# A minibinder on the loop and helix of a CBS domain protein

The starting design was a 73-residue helical minibinder that laid its first two helices against a CBS domain-containing protein from Planctomycetota.

Target sequence: MQVKEVMTKDVATVDATATVEEAARMMADFNLGFLPVIHEQVTAGVITDRDLVVRVLAEKKDPQKTTVAQVMSPARQSPQDDSLDSGTGIATVAETCELAEAAALMDARGVRRAAVHDANYRITGIVSRADLPGAETAAHSI

Starting binder: SRHERRHRERLNRLQRLYPRARALGDTAPGKIAIAALARALQLLQEAPSDDEAANRYIEQMLDEIERLIDENQ

Structure prediction before any mutation:
């Protein structure tokens, strides 16, 4: 069974060149805690409401002049962990990734959520670790 | 599939309408357009891509949102 069969589809995204003010407004308007970031139709990263607090507000950056690219967590380009992390708890997987493989990648990365992309690097969905195999294994092993 | 491609096209249209709705600002038409876009996104996420009745309704919503924006820009 592949990730595309269980993912939440049709996610709103923001462009990397958008301002963080625009990203914050979109989060508020659509009641979202994060937005997948797109640049040139590929996954560039993720920006979360926590990023806005920590990397914009706390650092006193101007939200009208600071871009999403400047404060986002860049997408990982590898299934493994040595690159810069996706930041605040998100990774990226292909639509065709098997559920167990996606779960293992998220466990290895220590993330609870993943953005899902198609073969053209468009974001097509989101999965949470809770919706994947073994989400309660630690709780049930007792 | 053809249904999934058309569903993506509706999402893309929604996202193109969003900055136009925001440009209306804190006006009644602007607030209505934003609320309607948020509802349309919800329906896109909830409806199977092959649900023809839901798809027609979503397209009608996007048409009405665009008309509202056009009348007030």
């Amino acid at each position: 069974m592949q990730v595309k069969e269980v993912m939440t589809k049709d996610v709103a995204t923001v462009d990397a060149t958008a301002t963080v003010e625009e990203a914050a407004r979109m989060m508020a308007d659509f009641n979202l805690g994060f937005l997948p970031v797109i640049h040139e139709q590929v996954t560039a990263g993720v920006i979360t409401d926590r990023d806005l607090v920590v990397r914009v507000l706390a650092e006193k950056k101007d939200p009208q002049k600071t871009t999403v690219a400047q404060v986002m967590s860049p997408a990982r380009q590898s299934p493994q962990d040595d690159s810069l992390d996706s930041g605040t708890g998100i990774a990226t997987v292909a639509e065709t990734c098997e559920l167990a493989e996606a779960a293992a990648l998220m466990d290895a990365r220590g993330v609870r959520r993943a953005a899902v992309h198609d073969a053209n690097y468009r974001i097509t969905g989101i999965v949470s670790r809770a919706d994947l195999p073994g989400a309660e294994t630690a709780a049930h092993s007792i | 599939s053809r249904h999934e491609r058309r569903h993506r096209e509706r999402l893309n249209r929604l996202q193109r309408l969003y900055p136009r709705a925001r440009a209306l600002g804190d006006t009644a038409p602007g607030k209505i357009a934003i609320a309607a876009l948020a509802r349309a996104l919800q329906l896109l996420q909830e409806a199977p891509s092959d649900d023809e009745a839901a798809n027609r309704y979503i397209e009608q919503m996007l048409d009405e949102i665009e008309r509202l924006i056009d009348e007030n820009q």

The target offered a loop, from Thr8 to Thr13, and a helical face bearing Arg25, Met26, Asp29 and Phe30. Binder residues Leu11, Gln15, Leu44 and Gln45 met the loop. Leu14, Leu37, Ala38 and Leu41 surrounded the target's Phe30, while Tyr18, Arg22 and Ile34 gathered at its Asp29. All structures and binding effects described here came from calculation, not from experiment.

## The first helix and the outlying positions

The first mutant was Y18W. The binder's Tyr18 had rested against the target's Met26, Asp29 and Phe30, hydrogen-bonding to Asp29 and the Met26 backbone. Given this swap, the binder was predicted to bind far worse, and no reliable pose emerged. Tryptophan is bulkier and lacks the hydroxyl, so it probably could not reproduce both the fit and the bonding.

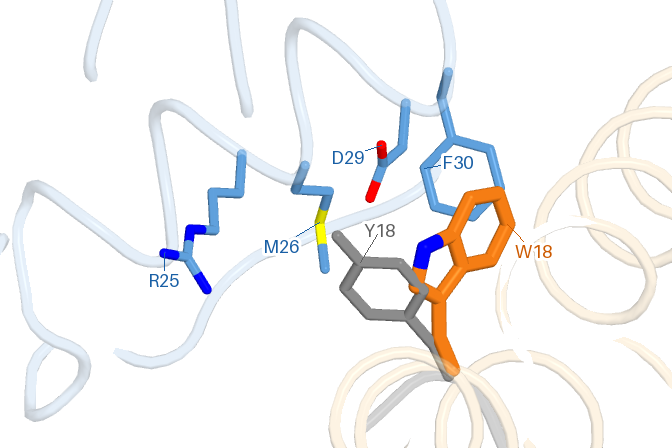
Y18W overlaid on the earlier pose near Met26, Asp29 and Phe30, with the old side chain gray, the new one orange and target residues blue. These views use one predicted model apiece and draw its polar contacts as dashes; the discussion ignores those that don't recur across predictions.

Q15Y replaced a glutamine that touched the target's Ala12 and hydrogen-bonded to the Thr13 backbone. The calculation placed it below the starting design. Tyr15 bonded to the backbone of Val11 and Ala12 and leaned on both, as well as on Met26. The wider contact apparently did not repay the lost bond to Thr13.

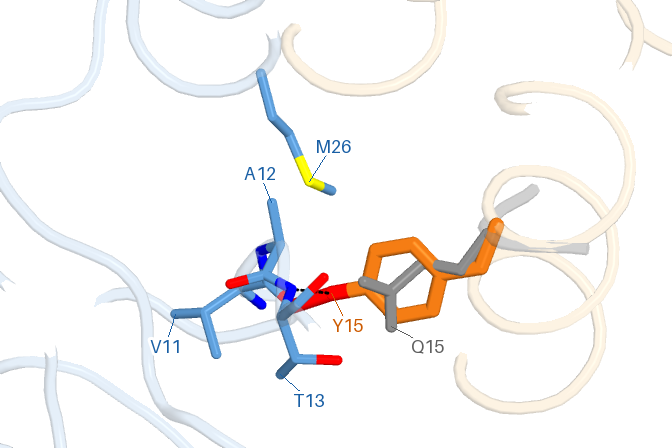
Q15Y beside target Val11, Ala12, Thr13 and Met26.

P19K+E59D+Q73E changed the binder's first helix, third helix and tail, at positions with no lasting target contact. On this prediction, binding became stronger, and the mutant became the best design so far. The new residues also stayed clear of the target, but the binder's His7 gained a hydrogen bond to Asp10. Removing a proline may have steadied the first helix, although no swap was tested alone.

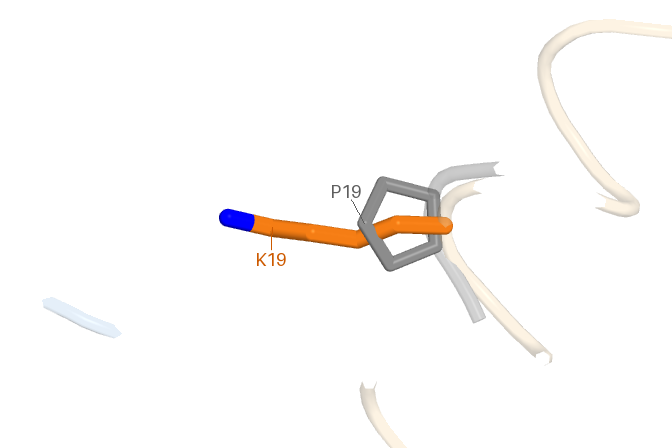
P19K, with no target residue close enough to draw.

## The second helix and its surroundings

R8N+I34F+L41V altered an arginine that grazed the target's Asp10, an isoleucine against Asp29 and a leucine against Phe30. Predicted binding was far lower, with no dependable placement of the binder. The shorter valine may have left a gap beside Phe30, or the new ring may have crowded Asp29; the effects could not be separated.

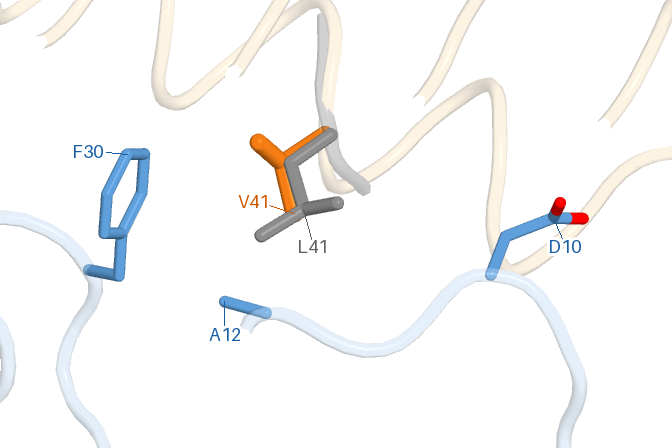
L41V overlaid on the earlier pose near target Asp10, Ala12 and Phe30.

I34R+Q45S again replaced the isoleucine beside Asp29, along with a glutamine that touched the target's Thr8 and Asp10 and bonded to the Asp10 backbone. With these swaps, the binder was expected to bind far worse. Its pose was uncertain. Arginine might in principle pair with Asp29, but it gave up a compact nonpolar shape, and serine was probably too short to reach the loop.

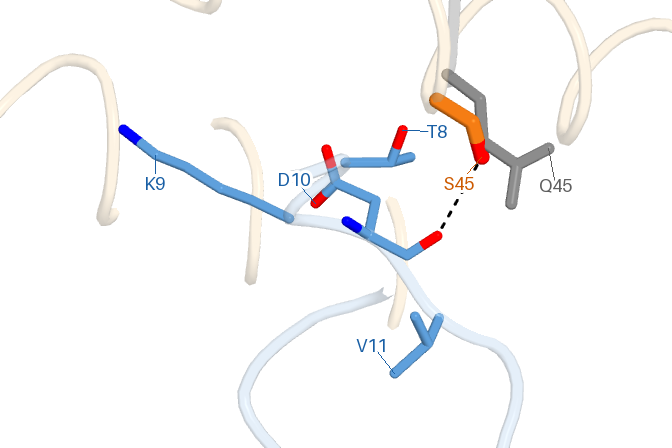
Q45S beside target Thr8, Lys9, Asp10 and Val11.

L37E put a carboxylate in place of a leucine that, in the best design so far, only brushed the target's Phe30. The prediction put it far below that design and yielded no trustworthy complex. Burying a charge beside an aromatic ring costs hydration, which may explain why so light a contact mattered.

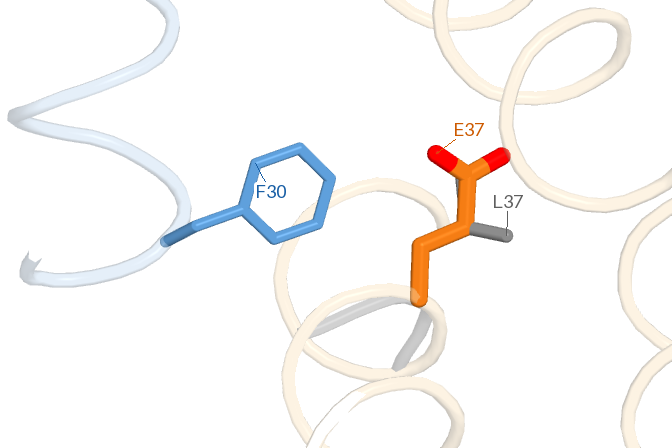
L37E overlaid on the earlier pose beside target Phe30.

A36G removed a methyl group from a second-helix position with no persistent target contact. The swap was predicted to strengthen binding and was carried forward. Gly36 made no contact either, but the binder's Tyr18 regained the hydrogen bond to the Met26 backbone seen in the starting design. Glycine usually destabilizes a helix, so the benefit may have come from a small shift in how the helices sat.

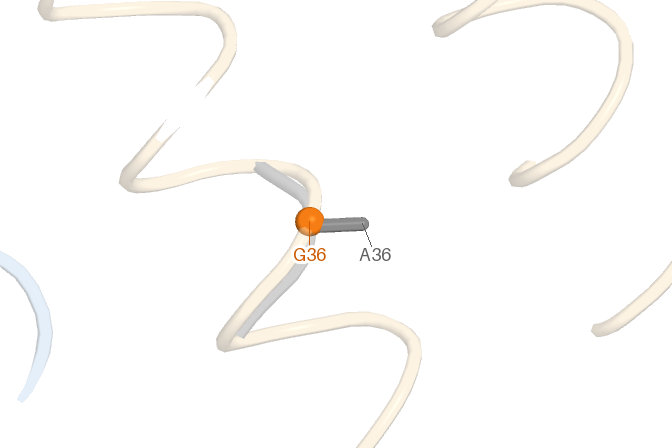
A36G, with no target residue within drawing range.

E46G+Y57R changed residues in the second and third helices, neither in regular contact with the target. For this pair, computed binding was higher, and both swaps joined the best design so far. The new residues remained off the interface, while the binder's Leu37 settled against Phe30. The effect was presumably indirect and could not be assigned to either swap.

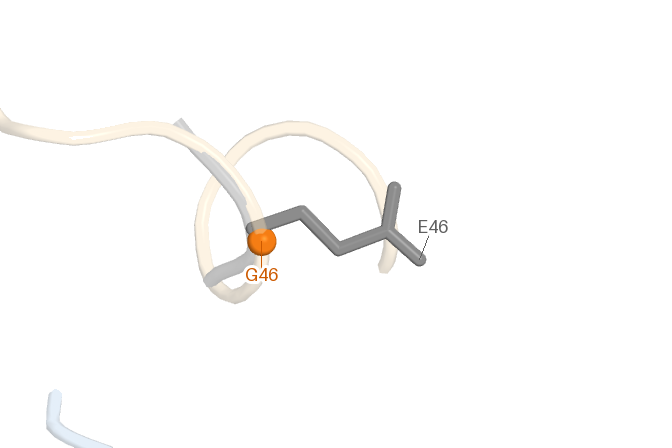
E46G, with no target residue near enough to show.

## Facing Arg25 and Asp29

Q15T+Y18M+R22D replaced the glutamine bonded to the target's Thr13, the tyrosine bonded to Met26 and Asp29, and an arginine that formed a salt bridge with Asp29 while lying against Arg25. So altered, the binder was predicted to bind far worse, without a credible pose. Several polar links were at stake together, and Asp22 would have confronted Asp29 with a like charge.

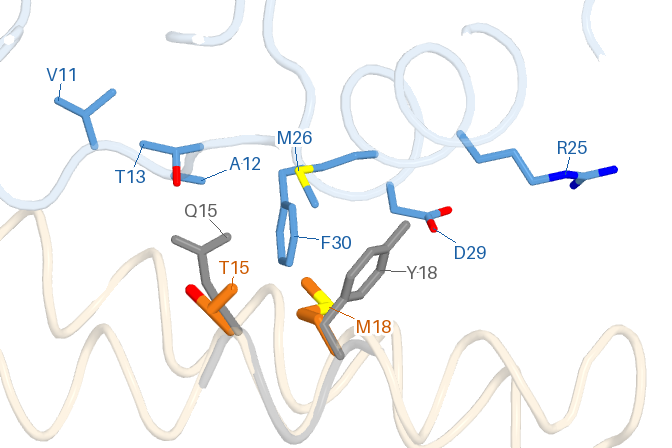
Y18M and Q15T overlaid on the earlier pose near target Ala12, Thr13, Met26, Asp29 and Phe30.

R22A changed that arginine alone, removing both its attraction to Asp29 and its proximity to the positive Arg25. The calculation ranked it far below the best design so far and could not place it reliably. The salt bridge was probably worth much more than any relief from repulsion.

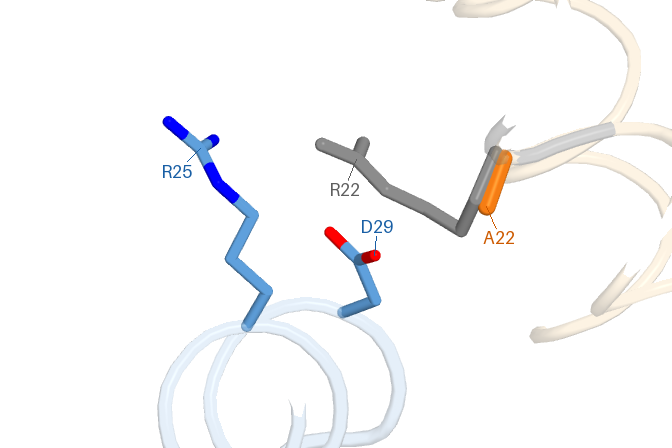
R22A overlaid on the earlier pose beside target Arg25 and Asp29.

R22N substituted a neutral amide for the same partner of Asp29. On this prediction, binding became far weaker, and the pose was again unresolved. Asparagine can donate hydrogen bonds, but the position seemed to require arginine's reach, its charge or both.

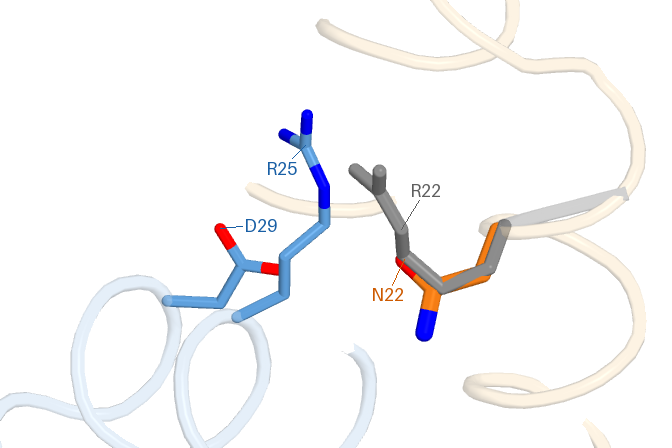
R22N overlaid on the earlier pose next to target Arg25 and Asp29.

## Around Phe30 and Asp10

L14K+I34M exchanged a leucine touching the target's Phe30 and the isoleucine touching Asp29. Modelled binding was far lower, with no settled pose. Lysine would have brought a charge into the nonpolar cluster, a plausible cause, although a role for methionine could not be excluded.

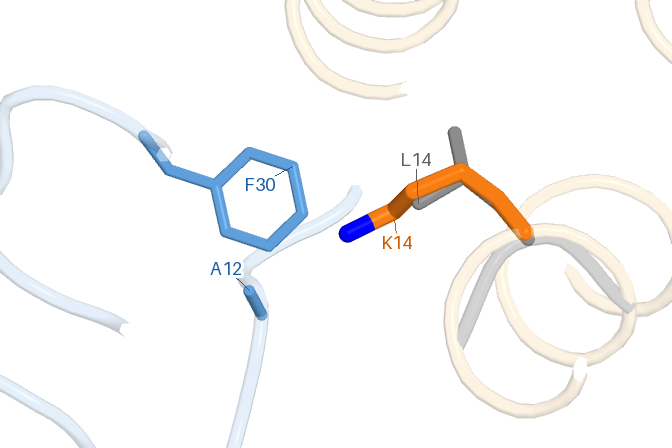
L14K overlaid on the earlier pose near target Ala12 and Phe30.

L11M+L14F+R22H changed the leucines against Asp10 and Phe30 and the arginine paired with Asp29. With this combination, the binder was expected to bind far worse. No convincing arrangement was found. Histidine is short and mostly neutral, so loss of the salt bridge might have sufficed, leaving the two nonpolar swaps unjudged.

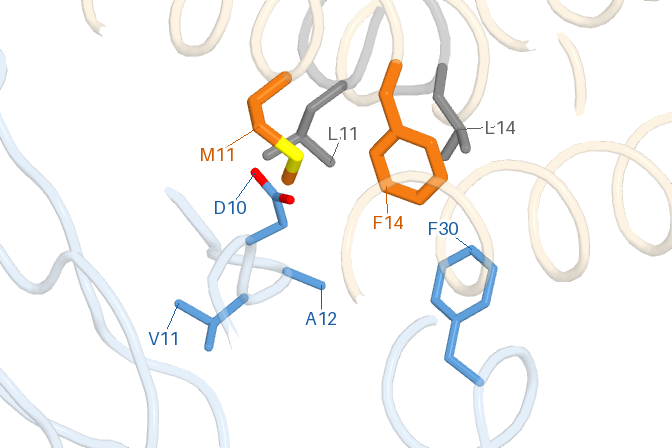
L11M and L14F near target Asp10, Val11, Ala12 and Phe30.

R8M+L11A+L37R replaced the arginine skimming Asp10, the leucine resting on Asp10 and the leucine now seated on Phe30. The prediction placed it far below the best design so far, with its position on the target in doubt. Like glutamate before it, Arg37 would have put a charge by Phe30, while Ala11 would have covered less of the loop. Either could have contributed.

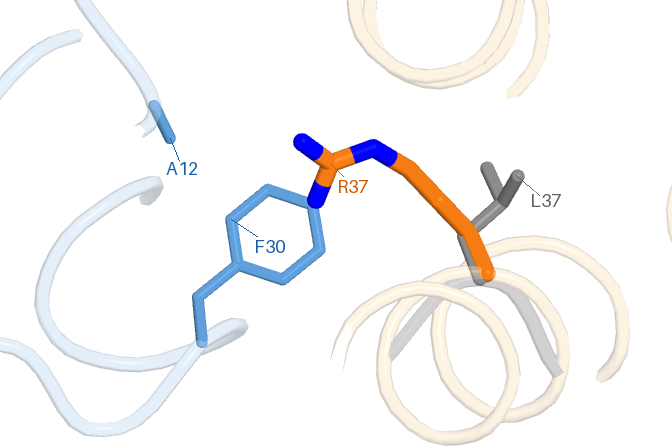
L37R overlaid on the earlier pose near target Ala12 and Phe30.

## Along the target's loop

Q15L+L44P altered the glutamine bonded to the Thr13 backbone and a leucine that lay against Asp10. The pair was predicted to make binding far weaker and gave no secure pose. Leucine's side chain cannot hydrogen-bond, and proline could have distorted the second helix, so there were two possible causes.

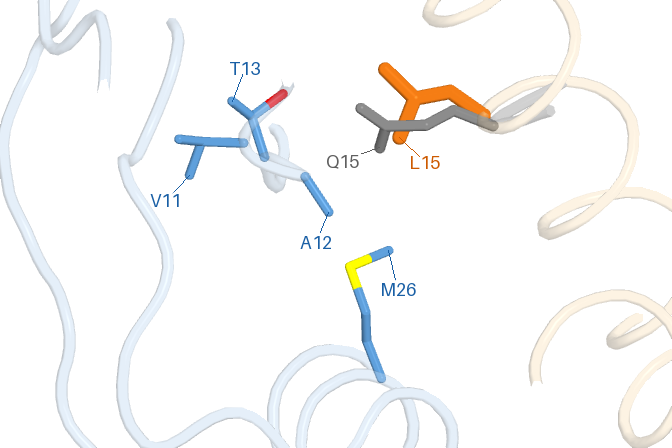
Q15L overlaid on the earlier pose near target Val11, Ala12, Thr13 and Met26.

Q45K replaced the glutamine that touched the target's Thr8 and bonded to the Asp10 backbone. For this mutant, computed binding was far lower. Lys45 kept the Thr8 contact but lost the hydrogen bond and formed no salt bridge with Asp10. Elsewhere, the binder's His7 came to rest on Asp10, and Leu37 left Phe30. The amide had probably helped hold the second helix in register.

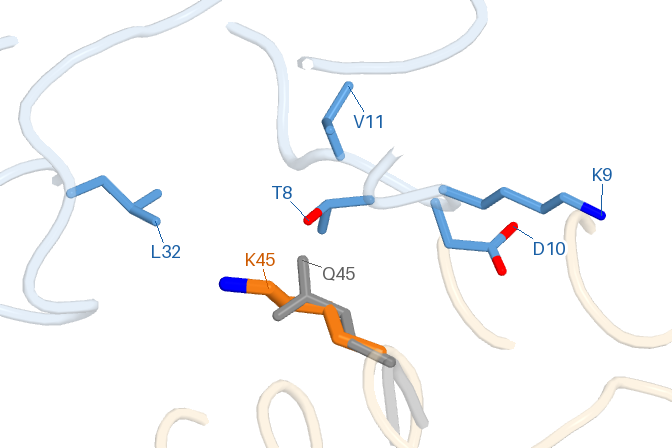
Q45K beside target Thr8, Lys9, Asp10, Val11 and Leu32.

Q15R lengthened and charged the side chain that met Ala12 and the Thr13 backbone. Given this swap, the binder was predicted to bind far worse. Arg15 bonded to the Val11 backbone and the Thr13 side chain, while the binder's Leu37 lost touch with Phe30. As with tyrosine, new hydrogen bonds seemed a poor substitute for glutamine's particular geometry.

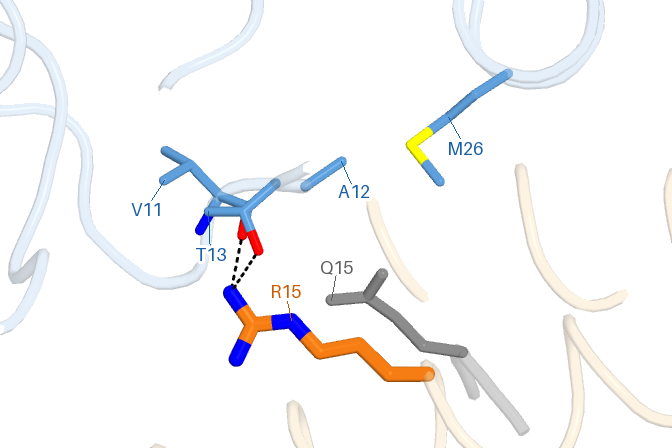
Q15R beside target Val11, Ala12, Thr13 and Met26.

H7I+Y18P+A38L replaced the histidine bonded to Asp10, the tyrosine spanning Met26, Asp29 and Phe30, and a small alanine against Phe30. The calculation put it far below the best design so far, with no well-defined complex. Lost hydrogen bonds, a proline within the helix and crowding by leucine were all possible reasons.

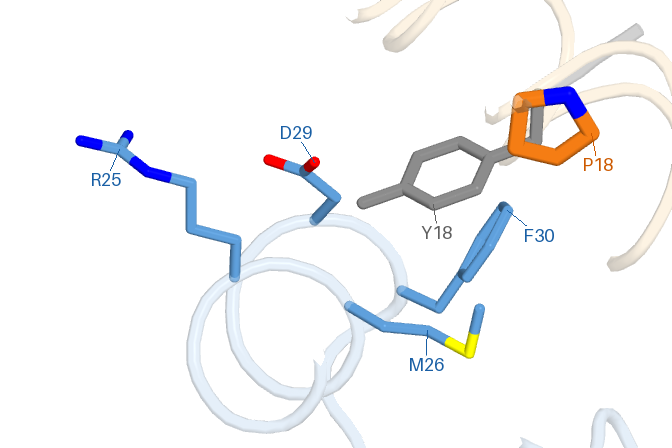
Y18P overlaid on the earlier pose near target Arg25, Met26, Asp29 and Phe30.

## The whole interface

The best design overall carried P19K+A36G+E46G+Y57R+E59D+Q73E and was predicted to bind far better than the start.

Final binder: SRHERRHRERLNRLQRLYKRARALGDTAPGKIAIAGLARALQLLQGAPSDDEAANRRIDQMLDEIERLIDENE

Its confidently modelled interface retained the original contacts, with additions that included His7 bonding to the target's Asp10 and Glu4 forming a salt bridge with Lys9. None of the six changed residues held a steady contact with the target, so the contacts only partly explained the gain.

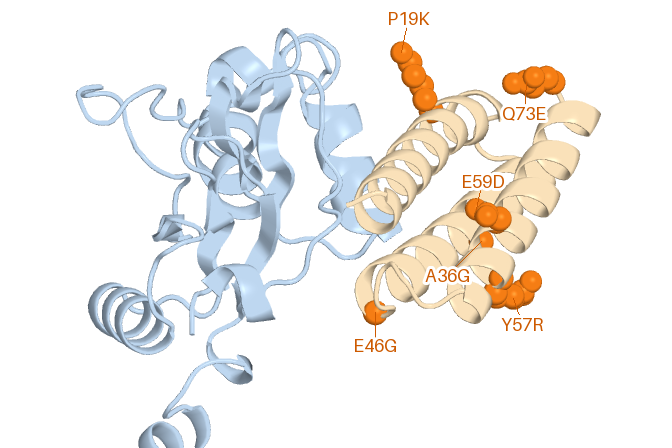
The final complex, with the target pale blue, the binder pale orange and side chains that differ from the start as orange spheres.

For this target, the predictions favored polar anchors around a nonpolar center. Facing the target's helix, they favored tyrosine at binder position 18, to cover Met26 and Phe30 and bond to Asp29, and a long, positive arginine at 22 for the salt bridge. Facing the loop, they favored glutamines at 15 and 45, bonded to the backbone of Thr13 and Asp10. Around Phe30, they favored aliphatic side chains at 14, 37, 38 and 41, though only Leu37 was tested alone. His7, Leu11 and Leu44 at Asp10, and Ile34 at Asp29, were changed only in combinations, so their individual requirements remained uncertain.

The changes to avoid, on these predictions, were charge beside Phe30, short neutral residues at 22, and larger or charged replacements for the tyrosine and glutamine anchors. The predicted gains came from keeping the contact residues and adjusting the scaffold behind them.